Researcher: The target is ferrous iron transport protein A from Bacillota: MEGAKMPLRMAPLGEEVEIRRLAADEKVKRHLENLGLAVGQRVTVLSAEGGAVILRVKDGRMALDRQMSAGIFI

The starting antibody Fv is: VH: EVQLVQSGAEVKKPGESLKISCKGSGYTFTDFFIGWVRQMPGKGLEWMGMINPKYDKKYYSEKFKVQVTISADKSISTAYLQWSSLKASDTAMYYCARTSETDVMVLAYWGQGTLVTVSS VL: DIVMTQTPLSLSVTPGQPASISCRSSQSLPPELSDLFSHWYLQKPGQSPQLLIYEVSNRASGVPDRFSGSGSGTDFTLKISRVEAEDVGVYYCMQFSYDSFTFGQGTKVEIK

Folding the sequences together gives this model.
């Protein structure tokens, strides 16, 4: 069941969510995909303070700044 | 049919507390965000904040985040906006609005408004 | 915080004539984001606001095709091809930014 899409930074913290859309130019989209942030990938947002997003993907953690995270939708 | 029904008009004095309500019906309440919008007399619309009732997760405009509290009671499909100490400058119409079926970035359905008057 | 600036703030229009309202955002976003984040609302006299246009150019359900939206980046336009008496009210642009919304000041449209 799909609810309304939301930006990644608005995700409930600690809950696993699925990336449903990448809204970015092709260069940025490819970069996100190379980081493992493709449509269908499941991620957990650990922090969303100050526009930066810290998330867990599989067993790794990464930080995305405001610009990098802005086009990711769940 | 999606409906948002707000509580009735309020006349209050400065320093009093107030909690106004927005009851959603015709949809699954926890599936959508509810936002609050202020309109001061003769002025434009100002977004105050919103809540994801499923997780009780709140988002506030910087202007309003220390002035009001947004909450929800999902057992009765109702969102709330509340003040601990009203000021005369809080006199306004307050609307609740529900997000669209596809995006939380669009406020698609609106309540009828609650007029709050705060005067000495 | 972003600022949404509407021009004009007031329009007086003869029935059947076109109207155009501009909205400028103080924030520059890539088109893919700004287009998803930009919407128009109408508040008719004595009524609640209603969604008119979402994501720059998509008409909400029940909105007549005389309403159209365009733009990208920081500049957005709402056009009414032929103003009717029922179109009177205040038009607001709105842009989503990260986890919040910002409305423009509003443009009052009246029939003269």
């Amino acid at each position: 069941m799909e609810g309304a899409k939301m930006p990644l930074r608005m995700a409930p913290l600690g809950e696993e969510v699925e990336i449903r859309r990448l809204a970015a130019d092709e260069k940025v989209k490819r970069h996100l995909e190379n980081l493992g942030l493709a449509v269908g990938q499941r991620v957990t947002v650990l922090s969303a303070e100050g526009g930066a997003v810290i998330l867990r993907v599989k067993d790794g953690r990464m930080a995305l700044d405001r610009q990098m995270s802005a086009g990711i939708f769940i | 049919e999606v409906q948002l029904v707000q509580s009735g008009a309020e006349v209050k004095k400065p320093g009093e507390s107030l909690k106004i309500s927005c009851k959603g019906s015709g949809y699954t309440f926890t599936d959508f965000f509810i936002g609050w919008v202020r309109q001061m007399p003769g002025k434009g619309l100002e977004w105050m904040g919103m809540i994801n009732p499923k997780y009780d997760k709140k988002y506030y405009s910087e202007k309003f985040k220390v002035q009001v509290t947004i909450s929800a009671d999902k057992s009765i499909s109702t969102a709330y906006l509340q003040w601990s100490s009203l000021k005369a400058s809080d006199t306004a119409m307050y609307y609740c609005a529900r997000t669209s079926e596809t995006d939380v970035m669009v406020l698609a359905y609106w309540g009828q408004g609650t007029l709050v008057t705060v005067s000495s | 915080d972003i600022v949404m600036t509407q021009t004009p703030l007031s329009l007086s229009v003869t029935p059947g004539q076109p109207a155009s309202i501009s909205c400028r955002s103080s924030q520059s976003l890539p088109p893919e984001l700004s287009d998803l984040f930009s919407h128009w609302y109408l508040q008719k006299p004595g009524q609640s606001p209603q969604l008119l246009i979402y994501e720059v150019s998509n008409r909400a359900s029940g909105v007549p095709d005389r309403f159209s939206g365009s733009g990208s980046g920081t500049d957005f336009t709402l056009k009414i091809s032929r103003v009717e008496a029922e179109d009177v009210g205040v038009y607001y642009c709105m842009q989503f930014s990260y986890d919040s919304f910002t409305f423009g000041q509003g443009t009052k449209v009246e029939i003269k």

Modeller: None of these binders has been made or tested, so all structures and binding effects are predictions.

Researcher: Numbering sequentially along each chain, what does VH Phe33Pro in CDR-H1 do?

Modeller: It is predicted to weaken binding, so the starting design stays. The phenylalanine rests against target Met6 and Met10, whereas proline makes no lasting contact. A new salt bridge from VL Glu55 to target Lys5 apparently cannot make up for that hydrophobic packing.

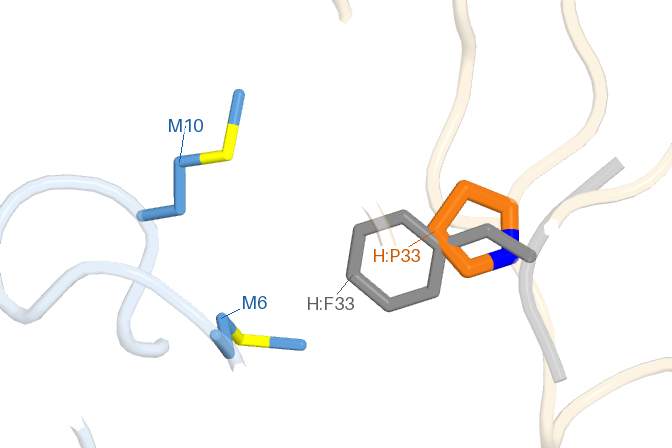
VH Phe33Pro, with the old side chain in gray, the new one in orange, and target Met6 and Met10 in blue. In every panel, a dashed line is a polar contact in that particular model; the text counts only contacts that most of the models share.

Researcher: What about VL Phe37Leu/Tyr98Glu/Ser100Thr, in CDR-L1 and CDR-L3?

Modeller: This mutant comes out ahead in the prediction and becomes the best design so far. VL Tyr98 lies against target Arg9, Arg66 and Ala70, while glutamate forms a salt bridge with Arg66. VL Leu37 keeps the contact with target Phe73, and neither residue at VL 100 steadily touches the target. VH Thr102 and Val104 lose their backbone hydrogen bonds to target Lys5. The charge pairing is a plausible source of the gain, but the three mutations are not separated here.

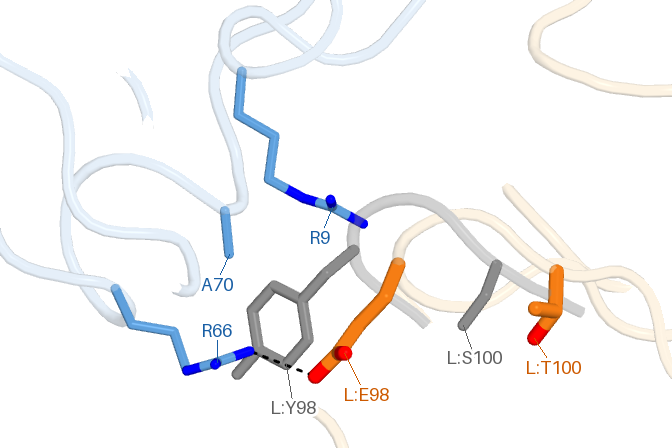
VL Tyr98Glu/Ser100Thr with target Arg9, Arg66 and Ala70.

Researcher: On that design, how does VL Glu32Leu in CDR-L1 fare?

Modeller: Predicted affinity decreases, and glutamate is kept. It lies along the target loop at Ala23, Ala24 and Asp25, of which leucine reaches only Ala24. A longer, polar side chain may follow this loop better than a branched hydrophobic one.

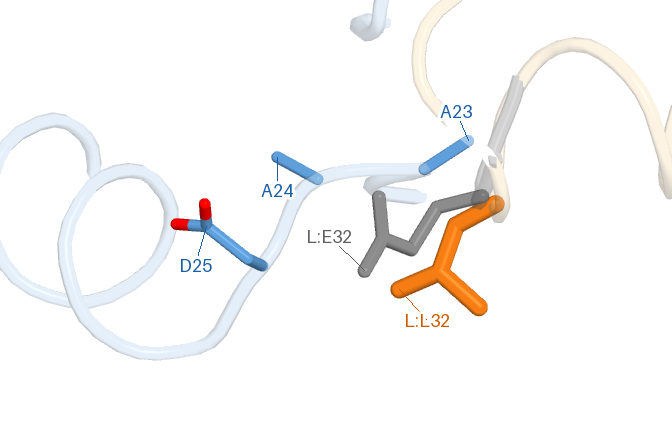
VL Glu32Leu beside target Ala23, Ala24 and Asp25.

Researcher: And VH Tyr59Met in CDR-H2?

Modeller: It is computed to be unfavorable and is dropped. Both side chains touch target Met10, and VL Phe96 now does too, so the contacts do not explain the loss. Perhaps a rigid ring supports the target's methionine better than a flexible chain.

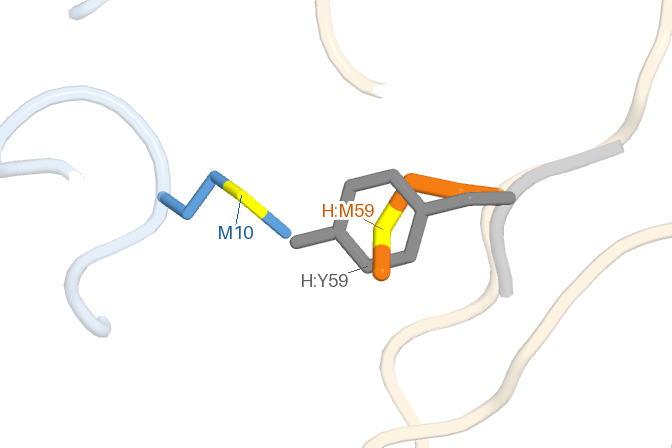
VH Tyr59Met next to target Met10.

Researcher: What happens with VH Val104Trp in CDR-H3, together with VL Leu36Ser/Glu98Gln?

Modeller: The mutant comes out far behind in the prediction and is discarded. Beforehand, VH Val104 touches target Lys5 and Phe73, VL Leu36 touches target Arg21 and Phe73, and VL Glu98 pairs with target Arg66. Afterwards the antibody cannot be placed reliably, so its contacts are unknown. Added bulk, lost hydrophobic surface and lost charge could each contribute.

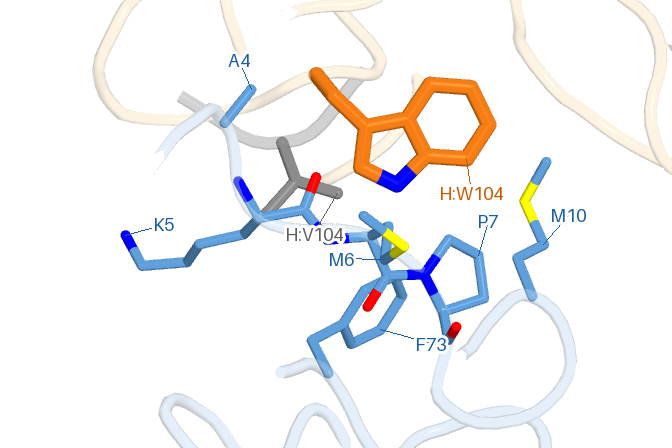
VH Val104Trp laid onto the earlier design's pose, with target Ala4, Lys5, Met6, Pro7, Met10 and Phe73.

Researcher: How about VH Phe33Gly with VL Leu36Ile?

Modeller: The modelled interface deteriorates sharply, and neither is kept. Glycine only grazes target Met6, where the ring covers Met6 and Met10, and isoleucine loses leucine's hold on target Arg21 and Phe73. The antibody shifts, and VH Tyr55 loses its hydrogen bond to target Glu15. Loosening both patches probably does the damage, though each mutation's share is unclear.

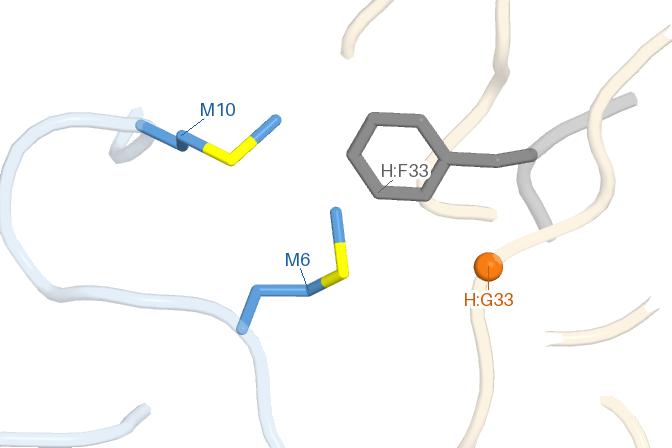
VH Phe33Gly with target Met6 and Met10.

Researcher: What comes of VH Tyr59Gln with VL Glu32Asp/Leu37Asn?

Modeller: Predicted affinity decreases greatly, so the best design so far stands. VH Gln59 still touches target Met10. VL Asp32 trades packing along target Ala23 to Asp25 for a hydrogen bond to the Asp25 backbone. VL Asn37 and Leu33 both lose target Phe73, and VL Leu36 loses target Arg21. A polar residue may suit the surroundings of that ring poorly, but this mutant does not isolate it.

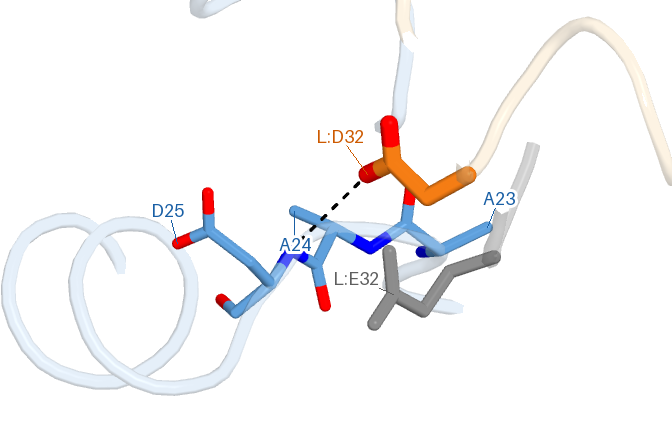
VL Glu32Asp alongside target Ala23, Ala24 and Asp25.

Researcher: And VH Glu101Asp in CDR-H3?

Modeller: Predicted binding is essentially unchanged, and glutamate stays. It only brushes target Ala4, and aspartate only brushes target Lys5, while VH Val104 gains a contact with target Ala4. Shortening a peripheral side chain while keeping its charge seems to matter little.

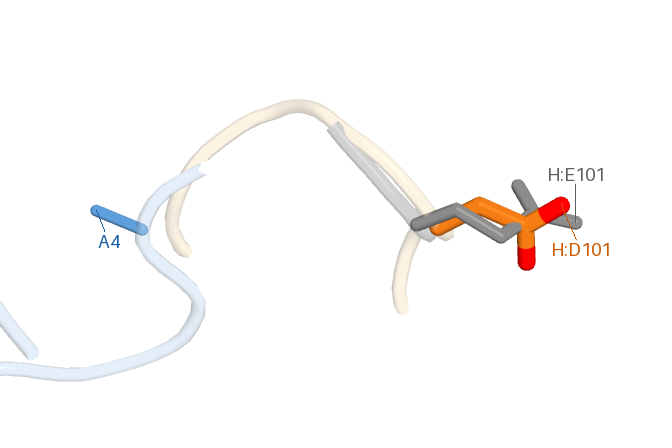
VH Glu101Asp near target Ala4.

Researcher: What does VH Asp31Asn in CDR-H1 do?

Modeller: It is predicted to strengthen binding and is carried forward. Aspartate skims target Met1, Gly3 and Ala4, and asparagine skims only Ala4. The clearer change is in CDR-H3, where VH Thr102 and Val104 regain their backbone hydrogen bonds with target Lys5, and VH Val104 meets target Met6 again. Removing the charge may help this end of the target settle against the loop.

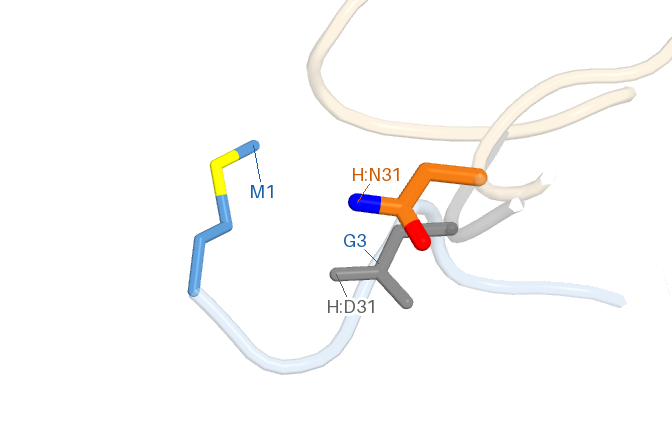
VH Asp31Asn with target Met1 and Gly3.

Researcher: How does VH Val106Ala in CDR-H3 compare with that design?

Modeller: It comes out behind in the prediction, so valine remains. Neither residue has a stable target contact, yet the backbone bonds from VH Thr102 and Val104 to target Lys5 disappear, while VH Asn31 and Phe32 engage target Ala4. The valine may support the loop's shape from behind.

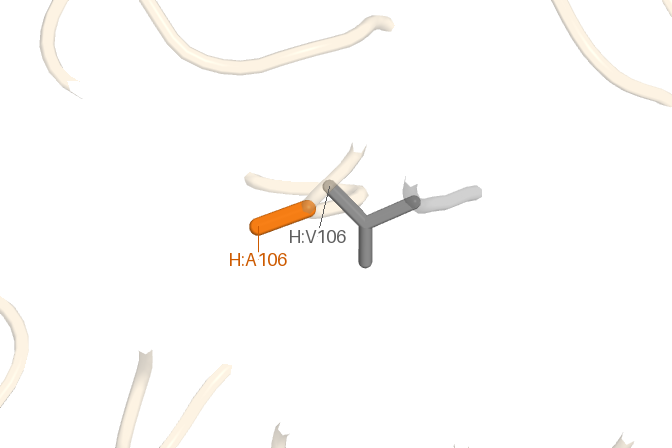
VH Val106Ala, with no target residue close enough to draw.

Researcher: What about VH Thr102Gln in CDR-H3 with VL Asp99Ile in CDR-L3?

Modeller: The pair is about level in the prediction and is not adopted. VH Gln102 keeps the bond to target Lys5, understandably for one made by the backbone. VL Ile99 keeps aspartate's contact with target Met10 and adds Arg9, which also forms a salt bridge with VL Glu98. The added contacts bring no evident benefit.

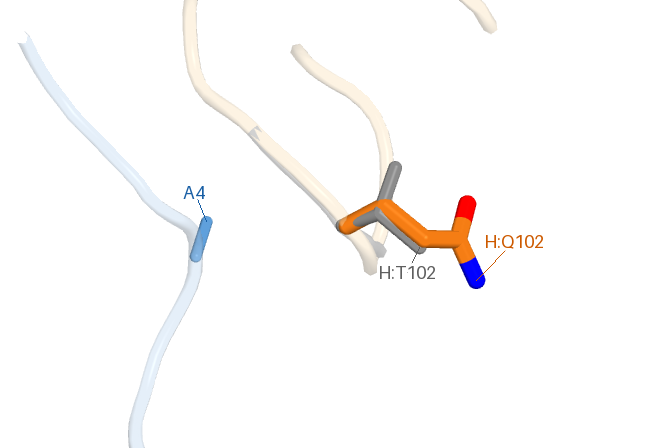
VH Thr102Gln beside target Ala4.

Researcher: And VH Phe33Thr with VL Asp99Gly?

Modeller: That is computed to be strongly unfavorable and is set aside. VH Phe33 covers target Met6 and Met10, and VL Asp99 also touches Met10, but the mutant has no trustworthy placement to compare. Shrinking both side chains may leave too little to hold the methionines.

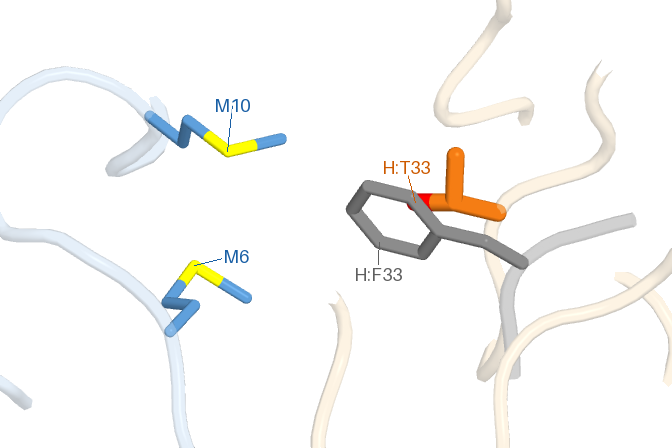
VH Phe33Thr with target Met6 and Met10.

Researcher: What does VH Phe33Pro do on the best design so far?

Modeller: The modelled interface deteriorates, and phenylalanine stays. Proline touches target Met6 this time but gives up Met10. VH Met50 picks up that methionine and VH Phe32 reaches target Gly3 and Ala4, yet the hydrogen bonds to target Lys5 and Glu15 are lost. Neighbouring residues seem unable to replace the aromatic ring.

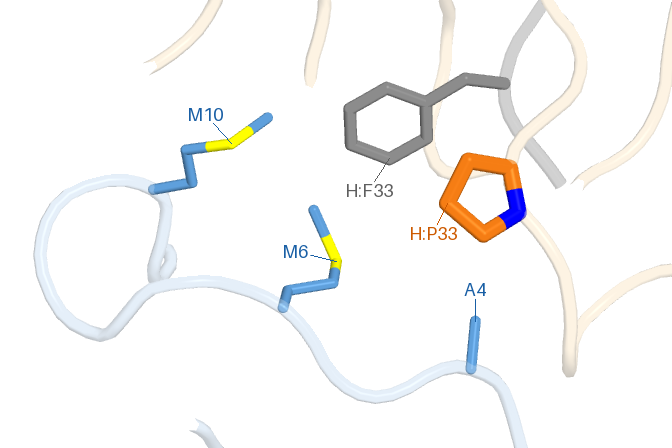
VH Phe33Pro among target Ala4, Met6 and Met10.

Researcher: How does VL Glu98Val in CDR-L3 fare?

Modeller: It is predicted to weaken binding greatly and is rejected. Glutamate lies against target Arg66 and forms a salt bridge with it, whereas valine touches only target Arg9. The bond from VH Tyr55 to target Glu15 also goes. As a single mutation, this is the clearest sign that the target's basic patch favors an acidic partner here.

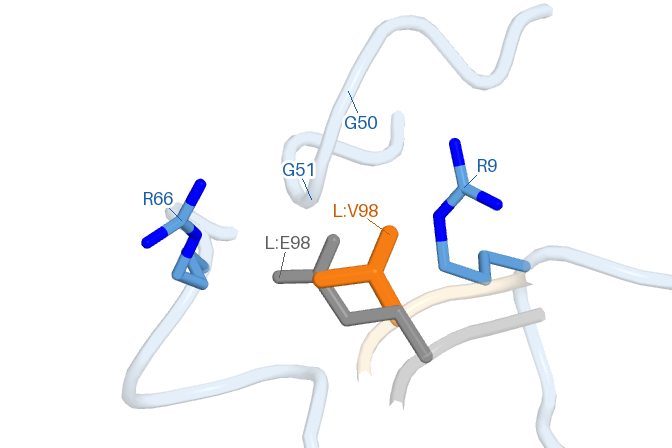
VL Glu98Val with target Arg9, Gly50, Gly51 and Arg66.

Researcher: What happens with VH Met105Tyr in CDR-H3?

Modeller: Predicted affinity hardly moves, so methionine is retained. Tyrosine keeps target Phe73 but loses Pro7. VH Asp103 gains a salt bridge to target Lys5 and VH Tyr59 a hydrogen bond to the target's Met10 backbone, while VH Tyr55 loses its bond to target Glu15. The gains and losses may cancel.

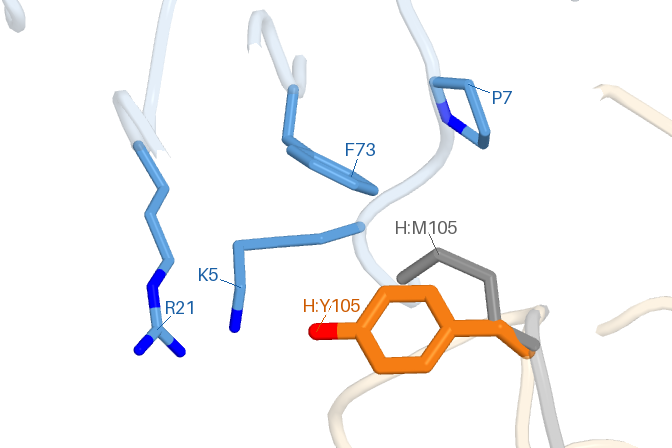
VH Met105Tyr with target Lys5, Pro7, Arg21 and Phe73.

Researcher: And VH Asp103Ser in CDR-H3 with VL Asp99Thr?

Modeller: The modelled interface improves, and both are carried forward. VH Asp103 rests against target Lys5, while serine only grazes Ala4 and Lys5. VL Thr99 touches target Met10 as aspartate does. These contacts do not explain the gain. A neutral residue may be easier to bury beside methionine, but either mutation could be responsible.

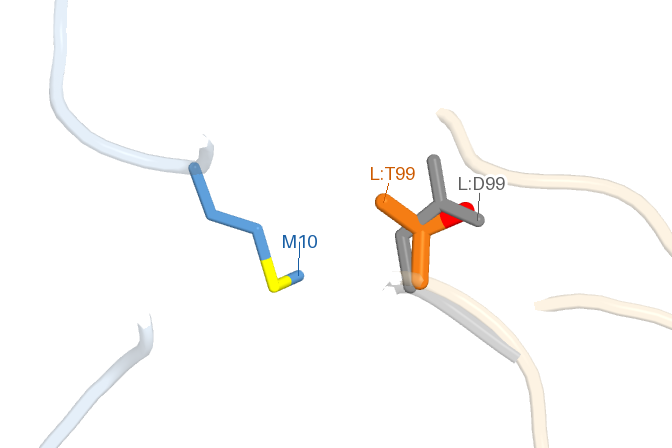
VL Asp99Thr next to target Met10.

Researcher: What about VL Ser38Thr/Val56Ala/Ser97Leu, one in each VL CDR?

Modeller: The set is computed to be roughly neutral and is not kept. None of these positions steadily contacts the target before or after. VL Glu32 gains salt bridges with target Arg21 and Lys29, and VL Pro30 takes over its contact with target Ala24, with no clear net effect.

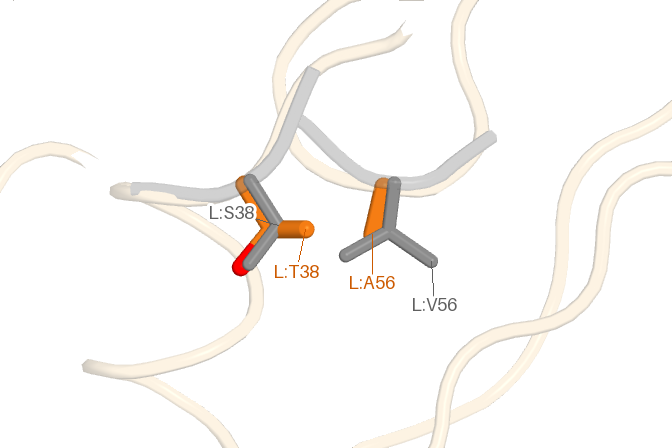
VL Ser38Thr/Val56Ala, with no target residue near enough to show.

Researcher: Which design is best overall?

Modeller: The one with VH Asp31Asn/Asp103Ser and VL Phe37Leu/Tyr98Glu/Asp99Thr/Ser100Thr, which comes out far ahead of the start in the prediction and has a confidently modelled interface.

Its sequence is: VH: EVQLVQSGAEVKKPGESLKISCKGSGYTFTNFFIGWVRQMPGKGLEWMGMINPKYDKKYYSEKFKVQVTISADKSISTAYLQWSSLKASDTAMYYCARTSETSVMVLAYWGQGTLVTVSS VL: DIVMTQTPLSLSVTPGQPASISCRSSQSLPPELSDLLSHWYLQKPGQSPQLLIYEVSNRASGVPDRFSGSGSGTDFTLKISRVEAEDVGVYYCMQFSETTFTFGQGTKVEIK

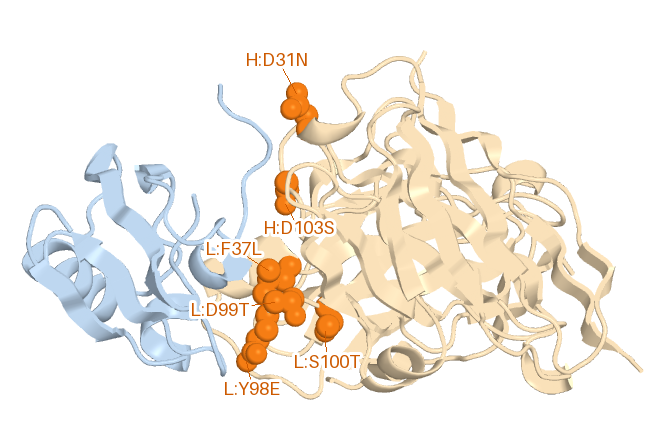
The whole final complex, with the target in pale blue, the binder in pale orange and side chains that differ from the start as orange spheres.

Researcher: So what does this target want from a binder?

Modeller: The predictions favor an aromatic ring at VH 33 over target Met6 and Met10, tyrosine at VH 59 beside Met10, and glutamate at VL 98 facing target Arg66. They also favor hydrophobic residues around target Phe73, supplied by VL Leu33, VL Leu36 and VH Met105, where tyrosine is tolerated, and glutamate at VL 32 along target Ala23 to Asp25. In the best model, VH Tyr55 hydrogen-bonds to target Glu15, while VL Glu55 and the backbone of VH 102 and 104 hold target Lys5, probably helped by VH Val106.

Neutral polar residues are favored over aspartate at VH 31 and, as a pair, at VH 103 and VL 99. The changes to avoid are small residues at VH 33, loss of the charge at VL 98 and trimming VH 106. Polar residues at VL 36 or 37 and a bulky one at VH 104 also look risky, though that evidence comes only from combined mutations.